Interviewer: How does a binder cover a site that mixes greasy methionines and aromatic rings with charged side chains? The target is a YCII-related domain-containing protein from the Terrabacteria group.

Its sequence: MGQYLLSTHASSGGRPEGAPSSPEEMQEFMGRVMALEAEMEETRTFVFGGALAGPDAATVVKDNSGEAILTDGPYIEAKEHIAGFYIINAADLDEALGWGRKVAAATNHSIEVRPFHATGKVADHMPAASD

The starting 94-residue minibinder: SKRSYAFFRLHLAYMKEFLGELREKVERGEVNLAEAHRSVKRYIRVLEKLKKLIPKDAKAVRADIDEALSILRRLLRLVRRLRREAGEGGDDDD

A model of the two together, with the target as the first chain:
Amino acid sequence: MGQYLLSTHASSGGRPEGAPSSPEEMQEFMGRVMALEAEMEETRTFVFGGALAGPDAATVVKDNSGEAILTDGPYIEAKEHIAGFYIINAADLDEALGWGRKVAAATNHSIEVRPFHATGKVADHMPAASD
Amino acid sequence: SKRSYAFFRLHLAYMKEFLGELREKVERGEVNLAEAHRSVKRYIRVLEKLKKLIPKDAKAVRADIDEALSILRRLLRLVRRLRREAGEGGDDDD
């Protein structure tokens, strides 16, 4: 059992190919996505998900001897940047890839499936309370 | 249980960008106004239906929908005004 990042990427300044292009397509798209999240929740697959602002909203922060140096834009100038994601529970990579296909089908996006390391949150490594 | 509405909200953000582009084209006279009128009305109906499916306690996604509806309603008023000025929209005004 592990956790996996399922993510989609979009080009800077544009909607991805496969995005809905009509009111009717929007209604169908939104329905599929809502049903998919319900399925993830019912099967206890869902951990978290989010939609990110575009790379124009990013800021890189560096420390210079106690002073923050801020640079507008994404860390790396790339043609595509992460736009939306789920974090899921899956028994193994094969199961995670199965969920990746379901997300790709529901959204008409290519979905990157990437495992987390075996370690969890920082809190998971803190000393347990005395029981 | 809480749902993220992640890809729903992502595509609302894309839609708002598209509506901004549409407004600019409308202002520049680069669109068929009757088609824009029909399309904007259909987007409003779709978002109103979708909002009814979203639990009332999902405040963030409902606020996103409301923002998109506000943009659409302002655009609808603009398109209707321009159609009247062009003599196109006689029977569906106000």
């Amino acid at each position: 059992m592990g956790q996996y990042l399922l993510s989609t990427h979009a080009s800077s300044g544009g909607r991805p190919e496969g995005a809905p292009s009509s009111p009717e397509e929007m209604q169908e798209f939104m329905g599929r996505v809502m049903a998919l999240e319900a399925e993830m929740e019912e099967t206890r697959t869902f951990v978290f998900g989010g939609a990110l602002a575009g790379p124009d909203a990013a800021t890189v922060v560096k420390d210079n001897s106690g002073e923050a140096i801020l640079t507008d834009g994404p860390y790396i100038e790339a043609k595509e940047h992460i736009a939306g994601f789920y974090i899921i529970n899956a028994a193994d990579l094969d199961e995670a890839l199965g969920w990746g296909r379901k997300v790709a089908a529901a959204t008409n996006h290519s979905i990157e499936v990437r495992p987390f390391h075996a370690t969890g949150k920082v809190a998971d490594h803190m000393p347990a309370a005395s029981d | 249980s809480k749902r993220s509405y992640a890809f729903f909200r992502l595509h609302l953000a894309y839609m708002k960008e598209f509506l901004g582009e549409l407004r600019e084209k409308v202002e520049r006279g680069e669109v068929n106004l009757a088609e824009a009128h029909r399309s904007v009305k259909r987007y409003i109906r779709v978002l109103e239906k979708l909002k009814k499916l979203i639990p009332k306690d999902a405040k963030a996604v409902r606020a996103d929908i409301d923002e998109a509806l506000s943009i659409l309603r302002r655009l609808l008023r603009l398109v209707r005004r321009l159609r009247r000025e062009a003599g196109e929209g006689g029977d569906d005004d106000d």

Designer: It has to match both shape and polarity. Every structure and outcome here is computed, and none is confirmed by experiment. Mutations are always in the binder, and each variant is compared with the template, the best design so far.

Interviewer: L50, in the second helix, lies against target M30. How does L50→K fare?

Designer: It probably matches the template, so leucine stays. Lysine keeps that contact and reaches target Q27, suggesting its hydrocarbon stem can stand in for leucine.

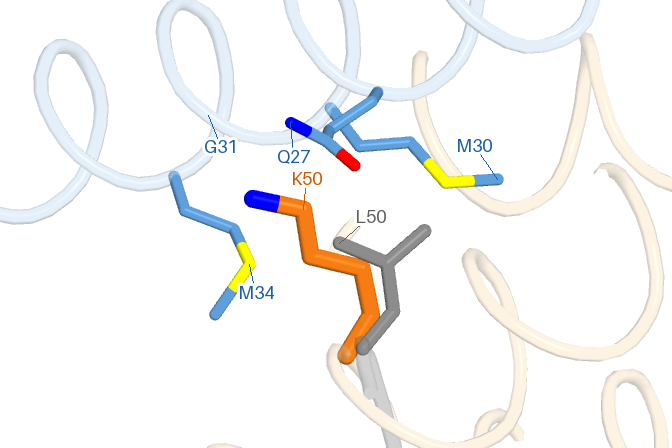
L50→K near target Q27 and M30, with the old side chain gray, the new orange and target residues blue. Here and below, any dashes link polar atoms that lie close in one sampled model; only those that persist from model to model count as bonds in the text.

Interviewer: F7, in the first helix, nestles among target T8, V33, G84, F85, Y86, V103, T107 and H109. Is F7→W predicted to be tighter or looser?

Designer: Looser, by prediction. Tryptophan trades target V33 for I111, and binder S4 loses its hydrogen bonds to target E37. The larger ring may displace the neighboring loop.

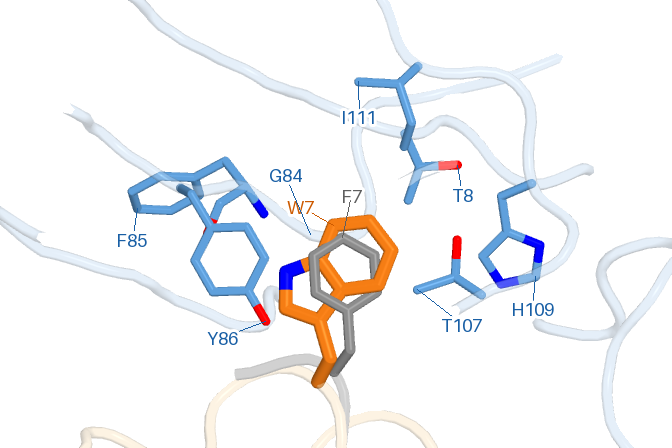
F7→W among target T8, Y86 and I111.

Interviewer: Is weaker binding predicted for L12→F, where the first helix meets target M30?

Designer: Yes, weaker binding is expected. Phenylalanine still touches M30, but binder S4 loses a hydrogen bond to target E37. Perhaps the bulk shifts the helix.

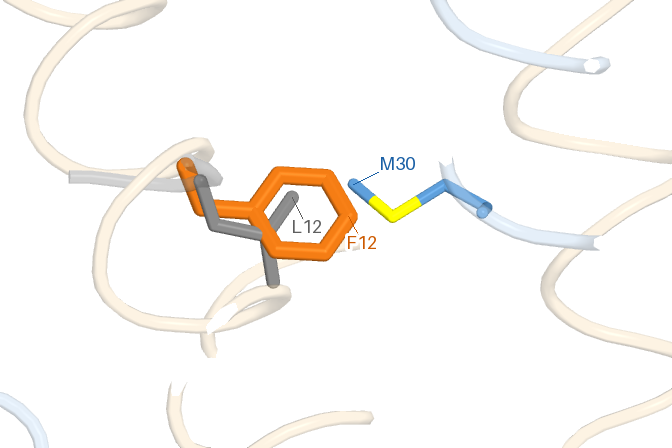
L12→F beside target M30.

Interviewer: Binder F8 rests on target M30 and M34. Would F8→I hurt?

Designer: No, it's predicted to help, and it enters the template. Isoleucine keeps both methionines and adds target V33, while binder L47 reaches M30. The smaller, branched side chain may fit this target helix more closely.

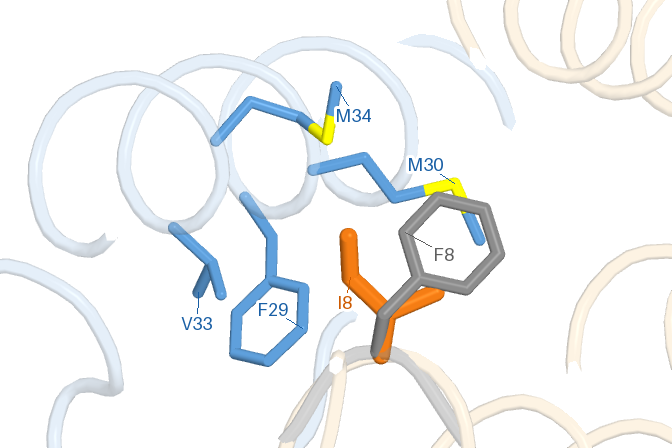
F8→I against target M30, V33 and M34.

Interviewer: Evaluate S1→Y/F7→Y. The terminal serine hydrogen-bonds to target E41, and the phenylalanine fills the pocket by target Y86.

Designer: It probably underperforms the template by far. Binder Y1 loses the hydrogen bond, while Y7 gains one to the backbone of target G84. Burying a hydroxyl may cost more than that bond repays, though either mutation could be responsible.

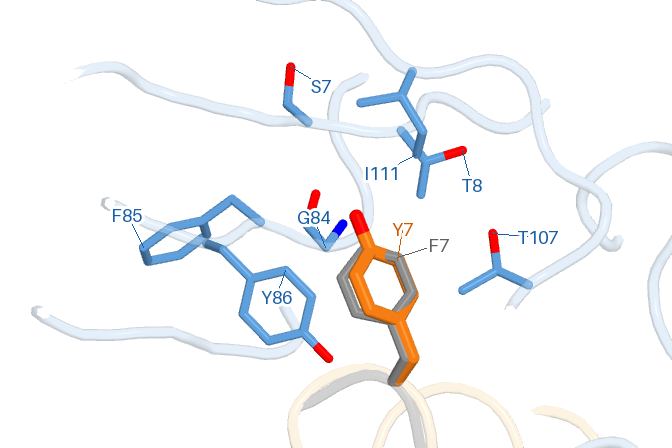
F7→Y near target G84 and Y86.

Interviewer: R3, in the opening loop, touches target E37 and A38 and forms a salt bridge with E41. Is R3→K modelled as tighter or looser?

Designer: Neither; predicted affinity matches the template, which keeps arginine. Lysine only grazes E37 and A38 and lacks the bridge, so that pairing seems dispensable.

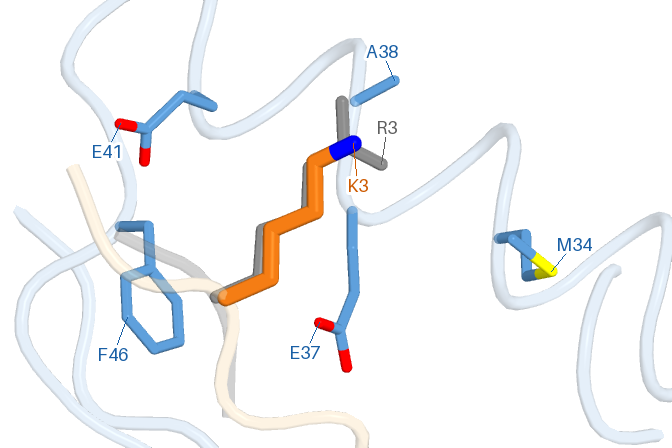
R3→K near target E37, A38 and E41.

Interviewer: Is weaker binding expected from F7→L/L10→Y? It replaces the pocket ring and a leucine lying on target strand residues A51 and A83.

Designer: Yes, far weaker binding is predicted. No reliable bound arrangement emerges, so contacts can't explain it or divide the blame.

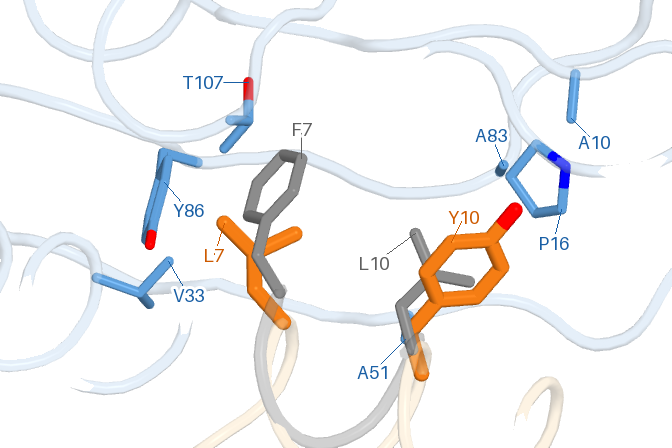
F7→L/L10→Y with target A51, A83 and Y86.

Interviewer: Binder K2 touches target F46 and makes a backbone hydrogen bond to E41, while binder F7 occupies the pocket. Would K2→T/F7→V hurt?

Designer: Yes, it's predicted to hurt badly. Threonine loses that bond, and valine, though touching target F29, gives up T8, G84 and F85. It may be too short to fill the pocket, but its effect isn't isolated.

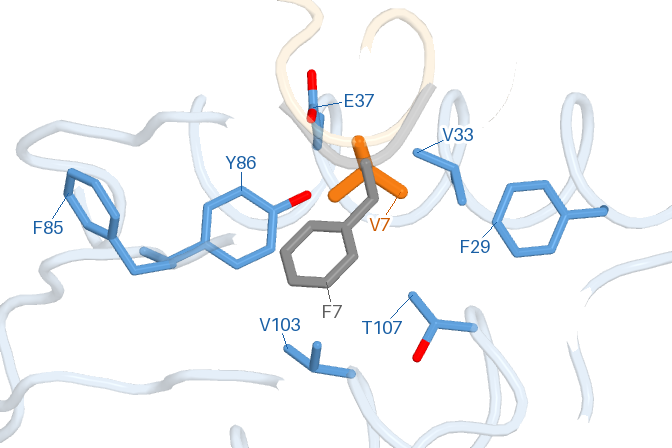
F7→V among target F29, V33 and Y86.

Interviewer: How does K49→I compare? This second-helix lysine only brushes target Q27.

Designer: It probably matches the template and isn't kept. Isoleucine hardly reaches Q27 either, so it likely buries little extra surface.

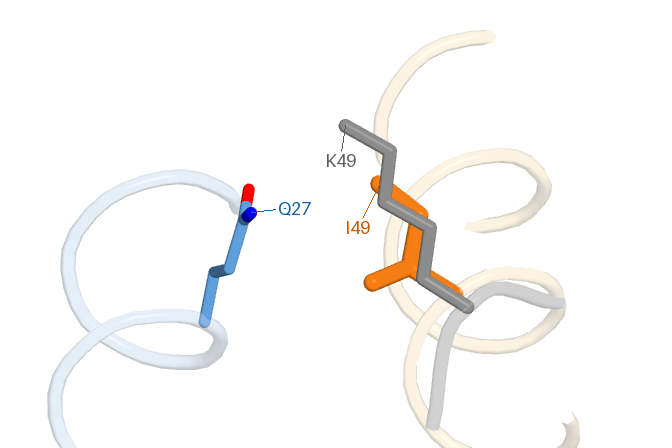
K49→I near target Q27.

Interviewer: Binder H11 sits against target A19, P20 and F29 and hydrogen-bonds to H109. Is H11→F predicted to be tighter or looser?

Designer: Much looser, as modelled. Phenylalanine touches target P20, M26, F29 and M30 but cannot make that bond, and binder S4 loses its backbone bond to target E37. Histidine's polar ring probably helps position the helix.

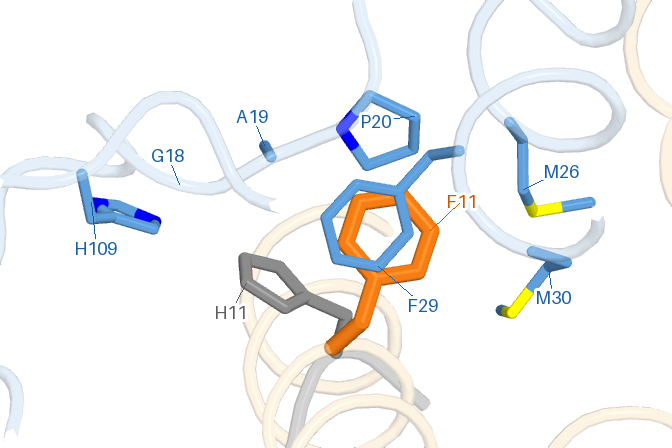
H11→F among target P20, F29 and H109.

Interviewer: Binder Y14 lies on target R15 and P16, and binder loop residue I54 on target M34. Is Y14→F/I54→Y predicted to bind less well?

Designer: Yes, far weaker binding is expected. Both keep their partners, so the cause is unclear. Binder S4 loses its backbone bond and Y5 its contact with target M34, hinting at a disturbed opening loop.

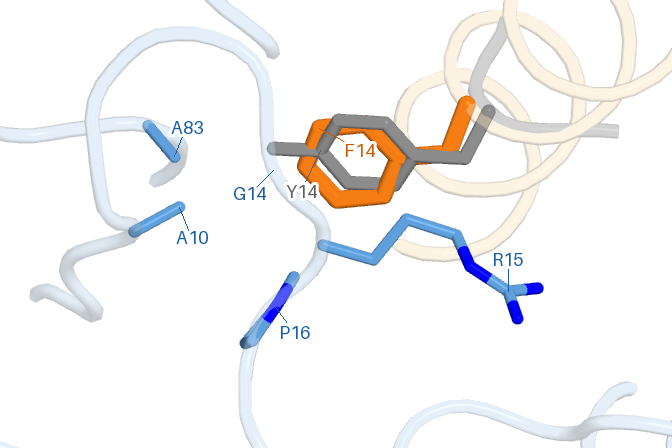
Y14→F beside target R15 and P16.

Interviewer: Binder L50 now touches target M30 and M34. Would L50→W hurt?

Designer: Yes, it's predicted to. Tryptophan adds target G31, but binder L12 loses M30. A large ring here may crowd neighboring contacts.

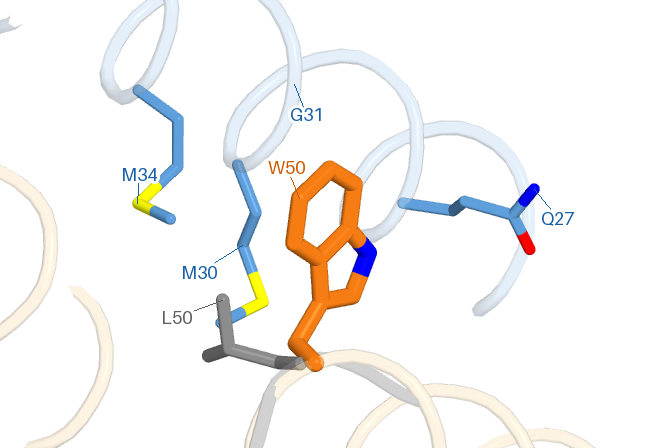
L50→W against target M30, G31 and M34.

Interviewer: Evaluate R9→W, at a first-helix position that skims target A51.

Designer: It probably falls far below the template. Tryptophan gains no real hold, while binder A6 loses target G49 and binder F7 loses target F85. The bulk may unseat the helix from the strands.

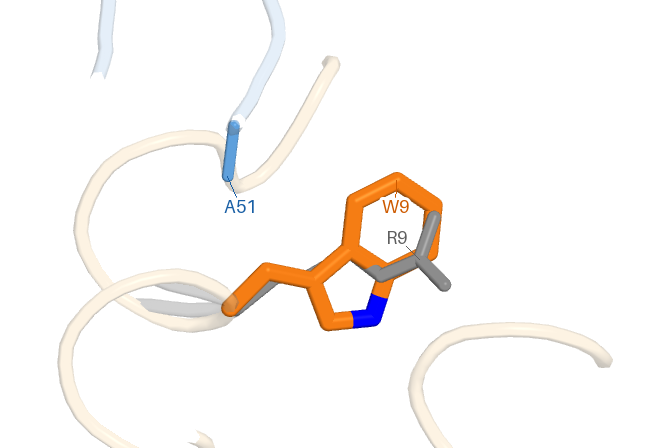
R9→W near target A51.

Interviewer: In the second helix, V46 contacts target P23, M26 and Q27, while L53 grazes target M34. Is V46→A/L53→S modelled as tighter or looser?

Designer: Predicted to be looser. Both replacements make only glancing contact. Lost valine packing is a plausible cause, though serine could also weaken the helix.

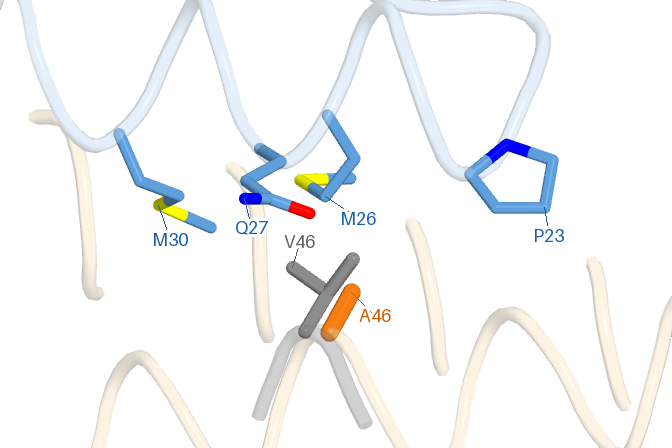
V46→A near target P23, M26 and Q27.

Interviewer: K25, in the first helix, has no lasting target contact. Is weaker binding predicted for K25→A?

Designer: No, comparable binding is expected, and lysine stays. Alanine makes no steady contact either, so the position is probably too remote to matter.

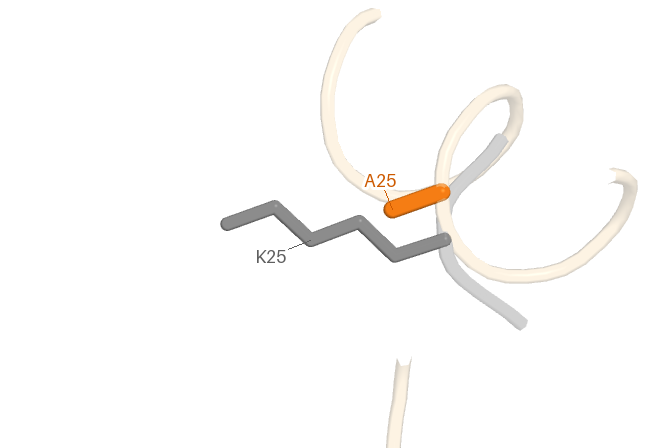
K25→A, with no target residue close enough to draw.

Interviewer: Would Y5→I/F7→L hurt? Besides the pocket ring, it replaces a loop tyrosine that touches target M34 and bonds through its backbone to E37.

Designer: Yes, severely, by prediction, and the pose is too uncertain to read. Both variants with leucine at binder position 7 behave this way, which casts suspicion on it without isolating it.

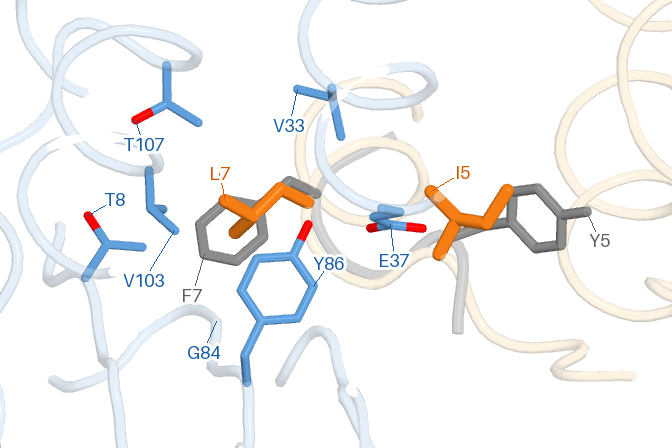
Y5→I/F7→L with target V33, E37 and Y86.

Interviewer: F18, in the first helix, scarcely reaches target R15. How does F18→D fare?

Designer: It probably outperforms the template, and takes its place. Aspartate forms a salt bridge with R15, as does neighboring binder E17. This loop arginine seems better served by negative charge than by a poorly engaged ring.

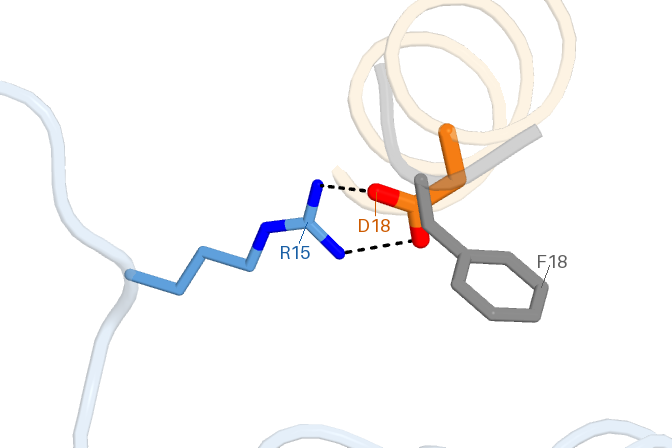
F18→D beside target R15.

Interviewer: Binder M15 rests on target M26, and binder L50 on target M30. Is M15→L/L50→N expected to be tighter or looser?

Designer: Tighter, by prediction, and both carry forward. Leucine keeps M26, asparagine touches M30 and M34, and binder L53 settles onto M34, though a few contacts elsewhere fade. Less flexible leucine may be cheaper to immobilize, but neither mutation can take sole credit.

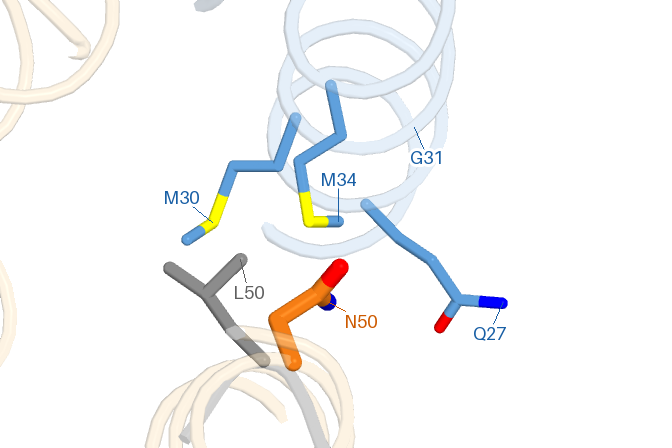
L50→N near target M30 and M34.

Interviewer: With that asparagine against target M30 and M34, is weaker binding expected from N50→E?

Designer: No, comparable binding is predicted, so asparagine stays. Glutamate keeps both and adds target Q27. Given the earlier lysine and tryptophan results, this position seems more sensitive to bulk than to charge.

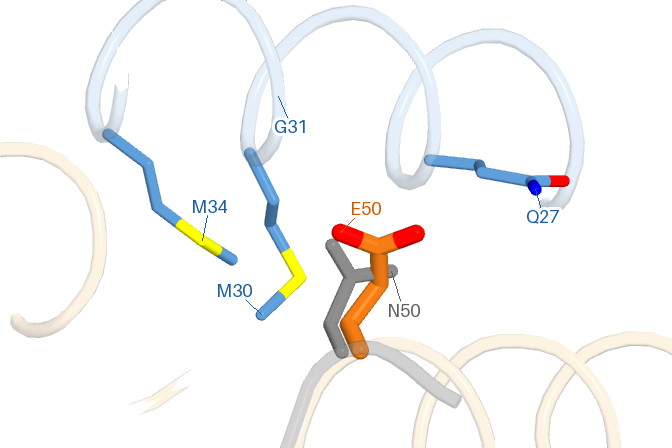
N50→E near target Q27, M30 and M34.

Interviewer: Which design is best overall?

Designer: The one carrying F8→I/M15→L/F18→D/L50→N. It is predicted to bind far better than the start, with a confidently modelled interface.

Its sequence: SKRSYAFIRLHLAYLKEDLGELREKVERGEVNLAEAHRSVKRYIRVLEKNKKLIPKDAKAVRADIDEALSILRRLLRLVRRLRREAGEGGDDDD

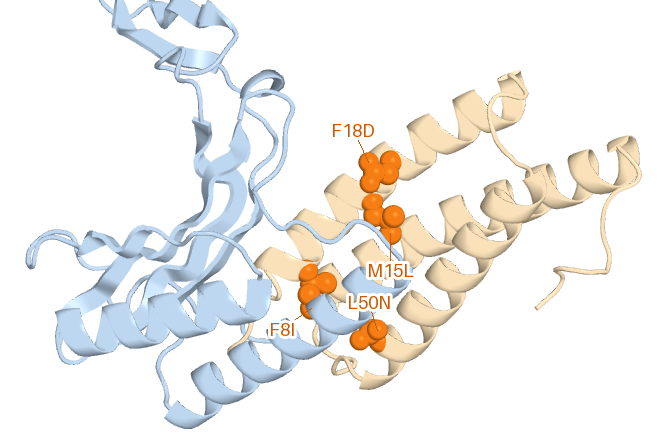
The final complex, target pale blue and binder pale orange, with side chains that differ from the start as orange spheres.

Interviewer: So what does this target want from a binder?

Designer: The predictions favor a first helix with phenylalanine at 7 in the pocket by target Y86, and histidine at 11 bonding to target H109. They favor aliphatic side chains on the target's methionine-rich helix, as with binder I8, L15 and V46, and an acid at 18 facing target R15. The opening loop keeps backbone hydrogen bonds from binder positions 4 to 6 to target E37.

Binder positions 3, 25 and 49 tolerate the substitutions tried, and 50 accepts polar or charged residues. The predictions argue against replacing binder F7 or H11, and against large rings at 9, 12 or 50, even when the ring touches more of the target.